Mutational analysis of a minibinder against UniProt Q56419

The target is the protein with UniProt accession Q56419, or a domain of it.

Target sequence: MEGRTLEEVQEEVFKRHGVLVPKKELEDLAKALEEAGLLLTEKVEARLKEEEEKLKRERPMRLAGLSYPEGEREARAFLEAFRASYPGEGEEARVLLMPHLEPSRVPEVYGAALAALEKTPPPERIYLVGVAHRPLKEKAAALPVPFQTPFGPALPDLPALQALDALLPFELFNTPLAFREEHSLELPLFFLKGRFPEARVLPLLVARRSPELGEALKVVLRDFPGLLVLAVDLSHVGPRFGDTPLTRTLAEEARRRDLGFLERLAEGEPEAALAFLGANPTRIDGVEVVASLLPLLRERKGKVLAHRLDLEAPTLSAVGAGTLVL

Starting binder sequence: SPIEEAERLIEEAARLAQEGREEEAEEKLKEAIKILIENGASPEEVAEIAFEAAAELVRRGAPPELILRLVKEVARAAEEAGASPETVQKIAIEAYDRIREEVG

A model of the two together, with the target as the first chain:
Amino acid sequence: MEGRTLEEVQEEVFKRHGVLVPKKELEDLAKALEEAGLLLTEKVEARLKEEEEKLKRERPMRLAGLSYPEGEREARAFLEAFRASYPGEGEEARVLLMPHLEPSRVPEVYGAALAALEKTPPPERIYLVGVAHRPLKEKAAALPVPFQTPFGPALPDLPALQALDALLPFELFNTPLAFREEHSLELPLFFLKGRFPEARVLPLLVARRSPELGEALKVVLRDFPGLLVLAVDLSHVGPRFGDTPLTRTLAEEARRRDLGFLERLAEGEPEAALAFLGANPTRIDGVEVVASLLPLLRERKGKVLAHRLDLEAPTLSAVGAGTLVL
Amino acid sequence: SPIEEAERLIEEAARLAQEGREEEAEEKLKEAIKILIENGASPEEVAEIAFEAAAELVRRGAPPELILRLVKEVARAAEEAGASPETVQKIAIEAYDRIREEVG
């Protein structure tokens, strides 16, 4: 009876069944449902608090056996299969844009990322910037704990994370629960840790545009050099995302928007890339990340290595994924 | 003058920190930063005062983590005194840069 008044419920029951339920009986039922809901809420909150305390020590794998193998040997074979799905060569990346979409749906796009990593000297640390799919208390967040992978724990770069926190006008370590199921970090991290087993990680999420994050990261990257990874998907089109059903025309438009966006980024023109999207409105997962990191993307020229618009036939929807090196 | 009062409070904060009285040192630091912001101090001026506090911690052999915490505390104090998020960040970056130049 969510979103309806008791009088509206009473009228609907009368219209459908010819029975007028006394208002007091509806009021008593509503009170009982509310009390049961409060008790369930208290159990959920206690469980979430317990999970939050665990996340202050480590972030366990959530997608092992689902999106990638749990065992290290199988995980290495998985990486090699993905690399083989991209026949091209990579280029060295100072900045890598890669997807966080389910890997089996866009294998050559992840393969292109692996090809770029082959050309990239092993970094001391990786700035892994994903998209928060759960609300954050602030515009951005980090979780300064080991993230488990089949290749061992990805250890946090605590000095760099502490420097980043010090340079922000908000608390960086603010929403541990948002990391619990965040695939935009876990899926790219699998590939990154597999290729750079000694690199420390700065696991970062963006919920809303934060120019302050970009300014702080510019300073931190100067003093703590490393690989910057934007773990973002591109266009989201179709009914699963609140749009009309996907047509051939809409798919072609989405592909052109994704490529136009990536190409402008590759020219070192991130503001032009964002303006291009503003003139062609669509749901792009990574807009808030790019908008936050402008100081790190300006004047960096590079190359689009791969793109796929992944079609979801059952939902008449699609998601774009790309690999860009800068 | 207000600047001289802020400097005295910073000196007192350093003394309190040396004595292990960190909460009292924090309160003096916040008061000093509030005075500076209320009297129109530029981000550079606030950062210089923060640098003087950091220099005292360096002389004590403080680890880098404590120095970064000082930068964050200065930023928090500026925010509590009404500085915009942009100004708070400018203060933090300037203080960090000056300290980095001194300690490498």

All structures and binding changes described here are computed rather than measured, and reflect how favorable each mutant's predicted interface appears.

(1) For Q89I, the prediction is weaker binding than for the starting design, which serves as the first reference. Q89, in binder helix 5, hydrogen bonds to the backbone of target L167 and E212 and rests against E212. With isoleucine, the binder cannot be placed reliably on the target. A hydrocarbon side chain cannot make those hydrogen bonds, which probably explains the loss.

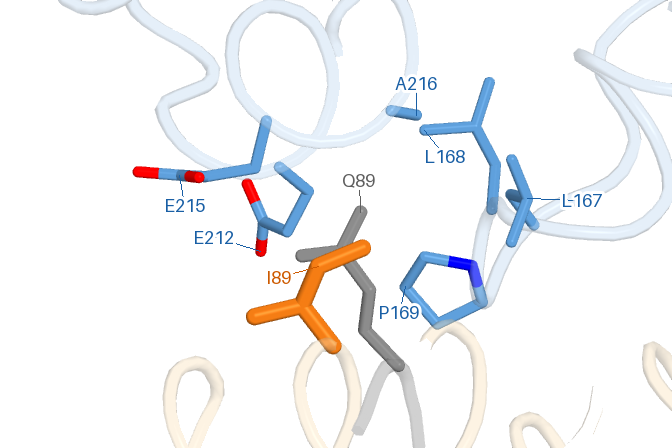
Q89I near target L167, P169 and E212, with the old side chain in gray, the new one in orange and target residues in blue. Dashes in these pictures mark polar contacts in a single prediction; only those that persist from model to model count as bonds in the text.

(2) The mutant modeled next is A14I/I93V, and it appears to impair binding severely. Binder A14, in helix 1, has no consistent target contact, whereas I93, in helix 5, lies against target V219. The mutant has no dependable bound arrangement. Valine may be too short to fill the hydrophobic space beside V219, although the two mutations are not separated here.

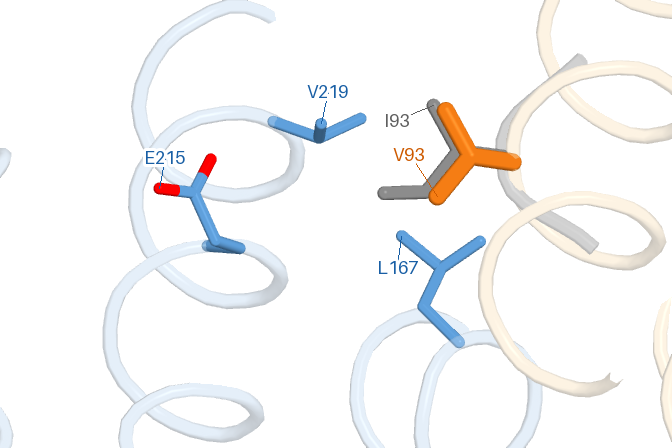
I93V beside target L167, E215 and V219.

(3) For this binder, A14I/A75V is predicted to hinder binding. I14 makes no steady contact. In helix 4, V75 grazes target A166, L168 and P169, which alanine did not, while binder L68 loses its packing against target Q162, A163 and A166. The branched side chain may prop the helix away from the surface. The starting design remains the reference.

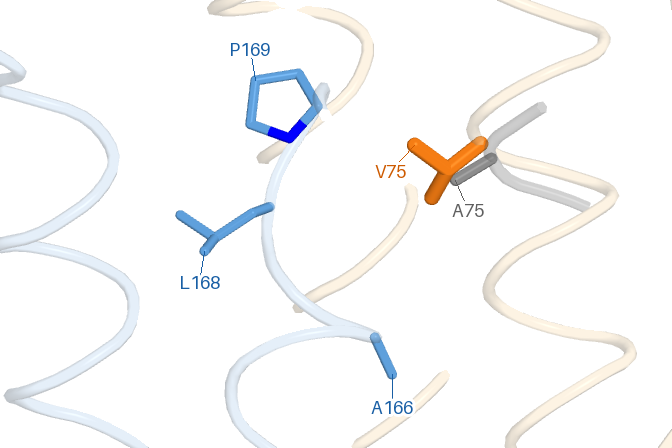
A75V beside target A166, L168 and P169.

(4) The computed outcome of A14I/E26L/A55M is a much more stable complex, and this mutant becomes the reference. The positions lie in binder helices 1, 2 and 3, respectively, and none engages the target before or after mutation. The contact gained is elsewhere, between binder I93 and target L167. The added hydrophobic bulk may adjust the helical bundle behind the binding face, but the contacts do not explain so large a gain, and no single mutation can be credited.

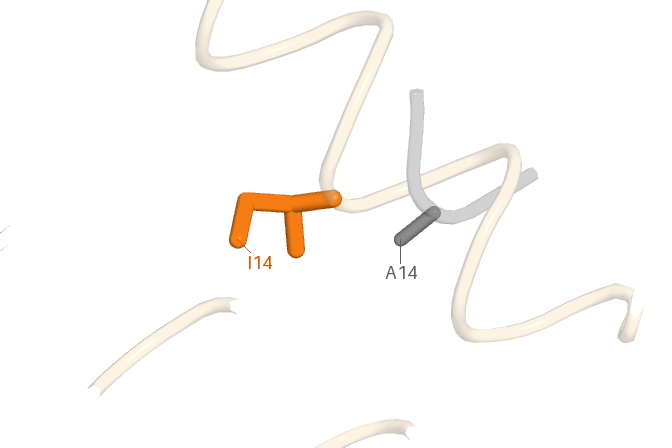
A14I, with no target residue near enough to be drawn.

(5) As for E7K/E52R/Q89R, it is expected to bind far more loosely than the reference. Binder positions 7 and 52, in helices 1 and 3, stay out of the interface. R89 lies against target E215 and gives up the glutamine's hydrogen bonds to the target backbone. Binder P85 and V88 both lose target P169, and target A163 now meets binder Y96 instead of L68. Taken with Q89I, this suggests that the site depends on the length and amide group of glutamine.

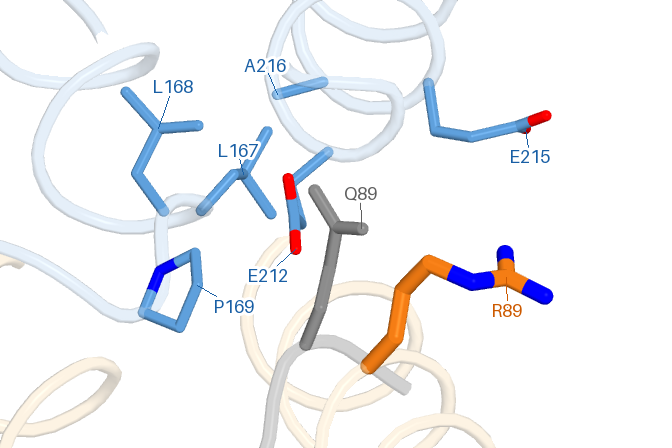
Q89R among target L167, P169, E212 and E215.

(6) The prediction for K72N is far weaker binding. From binder helix 4, K72 hydrogen bonds to the backbone of target D165, L168 and F170, forms a salt bridge with D165 and lies along D165 and A166. With asparagine, no convincing placement of the binder emerges. This short, neutral side chain presumably cannot replace an ammonium group held among backbone carbonyls and a carboxylate.

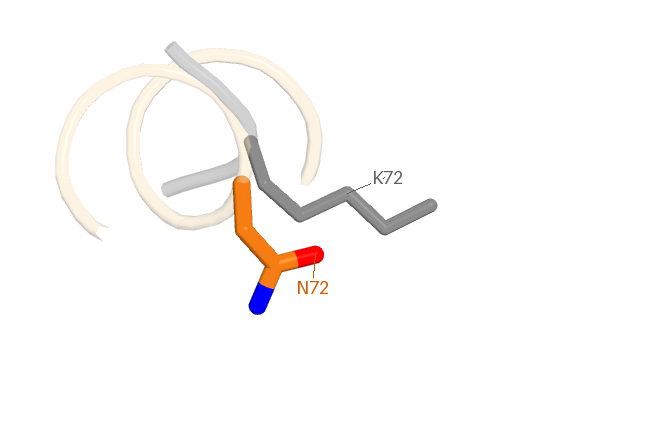
K72N, with the old binder superimposed on the new pose and no target residue near enough to be drawn.

(7) When A53L/D97E is modeled, it appears to enhance binding slightly, and both mutations pass into the reference. Binder position 53, in helix 3, has no lasting target contact as either residue. In helix 5, the longer E97 keeps the salt bridge that aspartate made with target R222. Binder E65 also gains a backbone hydrogen bond with target Q162. Either mutation could account for the small improvement.

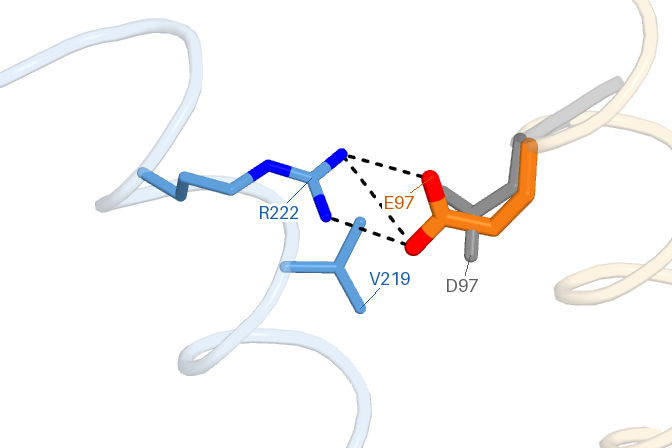
D97E beside target V219 and R222.

(8) In this binder, E7K/E52R/E97D is predicted to hinder binding slightly, so the reference stands. K7 and R52 do not engage the target, and D97 still pairs with target R222. Binder I93 gains contact with target E215, but binder E86 comes close to the similarly charged target E212. That repulsion or the shorter acid at position 97 might contribute, though neither is isolated.

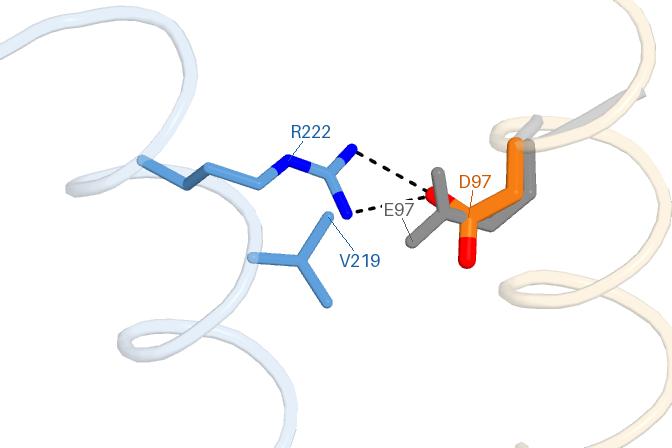
E97D beside target V219 and R222.

(9) The computed outcome of E52R/E80A is an essentially unchanged complex stability, and neither mutation is kept. The positions, in binder helices 3 and 4, lack steady target contacts throughout. Binder V71 gains packing with target A166, and K72 a salt bridge with target E171. Meanwhile, binder E86 again approaches target E212, and binder R100 loses its packing against target D223. These shifts may offset one another.

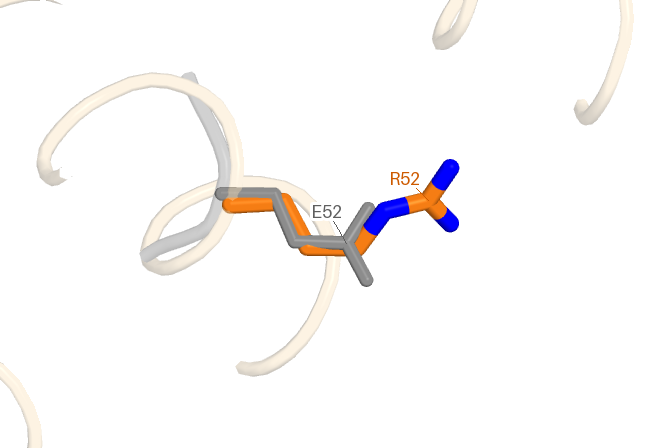
E52R, with no target residue close enough to show.

(10) With E7K alone, the binder is expected to hold the target about as tightly as the reference, which is retained. Neither side chain at this helix 1 position contacts the target consistently, although binder V71 again settles against target A166. The charge reversal seems tolerated, which makes it an unlikely cause of the large loss in mutant 5.

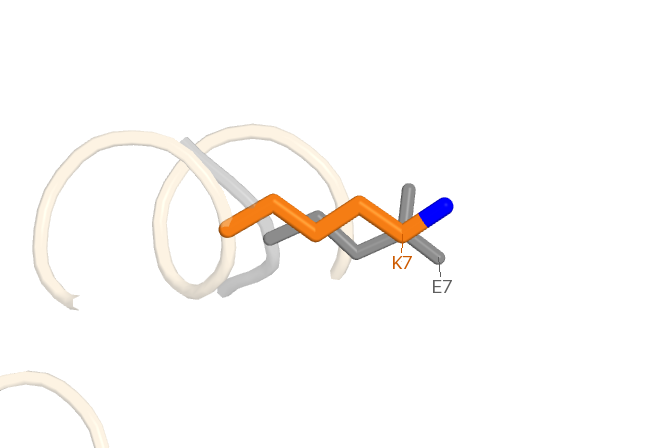
E7K, with no target residue close enough to show.

(11) For L53A/A75G/E97D, the prediction is slightly better binding, and it becomes the reference. A53 and G75, like the residues they replace, make no steady target contact. D97 preserves the salt bridge with target R222, and binder V71 gains contact with target A166. Because L53A and E97D undo mutant 7, this design differs from mutant 4 only by A75G, which points to the glycine as the source of the advantage. Removing the methyl group may let helix 4 sit closer to the target.

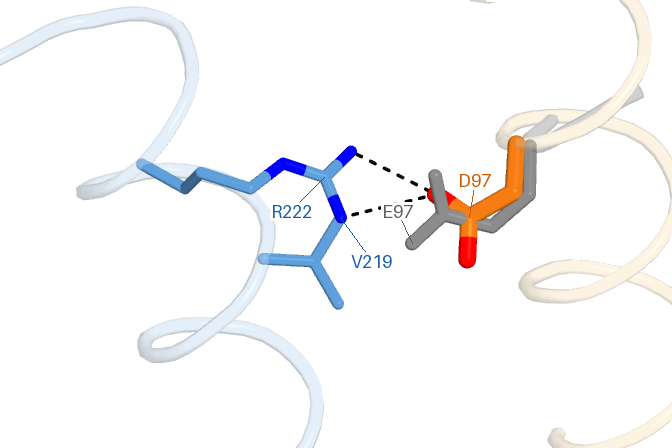
E97D, shown with target V219 and R222.

(12) Modeled on this reference, E7K/E52R/G75V appears to impair binding greatly. K7 and R52 remain outside the interface, while V75 brushes target A166, L168 and P169. The binder shifts on the target, so that its Q89 loses packing with target P169 and its I93 with target L167. Since the same charge reversals accompany only a slight loss in mutant 8, valine is the likeliest cause. As in mutant 3, it seems too bulky for this gap.

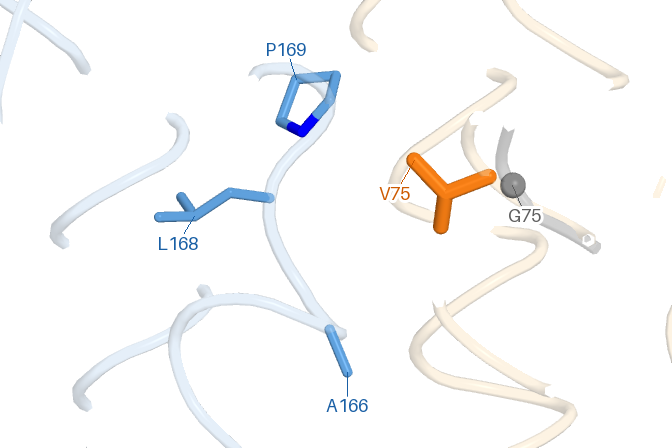
G75V beside target A166, L168 and P169.

(13) For this binder, Y96F is predicted to hinder binding. Y96, in helix 5, lies against target L167, V219 and D223 and hydrogen bonds to D223. Phenylalanine keeps the hydrophobic contacts but loses both interactions with D223. Binder R100 also stops packing against D223 and sits near the positively charged target R222. The hydroxyl therefore seems to secure this polar edge of the interface.

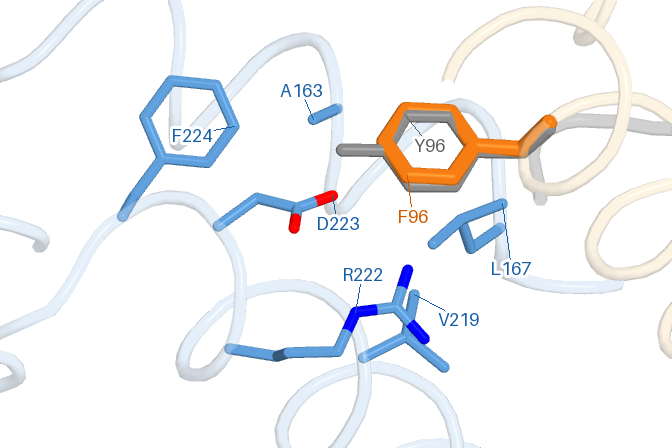
Y96F among target L167, V219, R222 and D223.

(14) The computed outcome of E65Q is no appreciable change in the stability of the complex, and the reference stands. In binder helix 4, Q65 retains the backbone hydrogen bond with target Q162 and adds packing against it. The negative charge appears dispensable, and the extra contact brings no evident benefit.

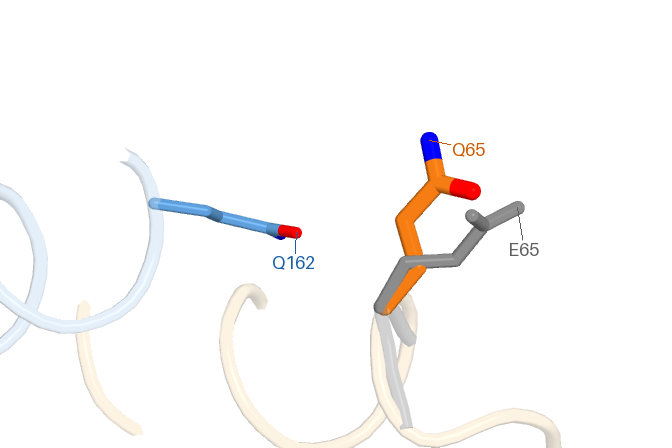
E65Q beside target Q162.

The best design overall is mutant 11, which carries A14I/E26L/A55M/A75G relative to the start. It is predicted to bind far better than the starting design, and its interface is modeled with confidence.

Final binder sequence: SPIEEAERLIEEAIRLAQEGREEEALEKLKEAIKILIENGASPEEVAEIAFEAAMELVRRGAPPELILRLVKEVGRAAEEAGASPETVQKIAIEAYDRIREEVG

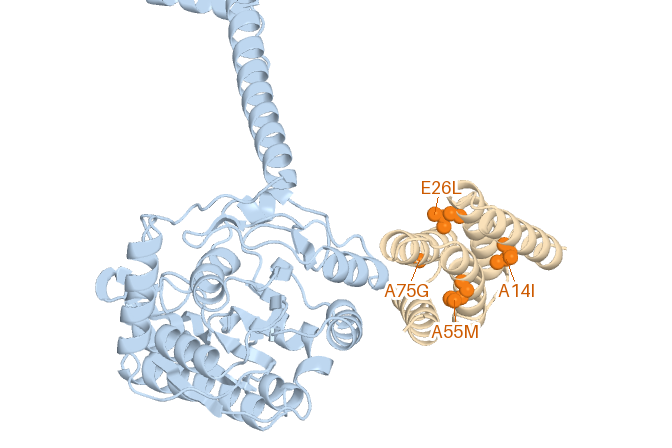
The final complex, with the target in pale blue, the binder in pale orange and the side chains that differ from the start as orange spheres.

Against this target, the predictions favor a binder whose helices 4 and 5 combine specific polar contacts with hydrophobic packing. The best-supported residues are lysine at 72, which meets target D165 and the adjoining backbone, glutamine at 89, which bonds to the backbone of target L167 and E212, and tyrosine at 96, whose hydroxyl reaches target D223. Nonpolar binder residues L68, V71, P85, V88, A92 and I93 cover target A163, A166, L167, P169 and V219, although only I93 is probed, and not alone. Binder R76, R100 and either acid at 97 complement target E171, D223 and R222, respectively.

The predictions also favor a very small residue at binder position 75, with glycine slightly ahead of alanine, and the hydrophobic set I14, L26 and M55, taken together, outside the interface. Charge changes at binder positions 7, 52, 65 and 80 appear to offer little. The changes to avoid are isoleucine or probably arginine at 89, asparagine at 72, loss of the hydroxyl at 96 and, on the evidence of combined mutants, valine at 75 or 93.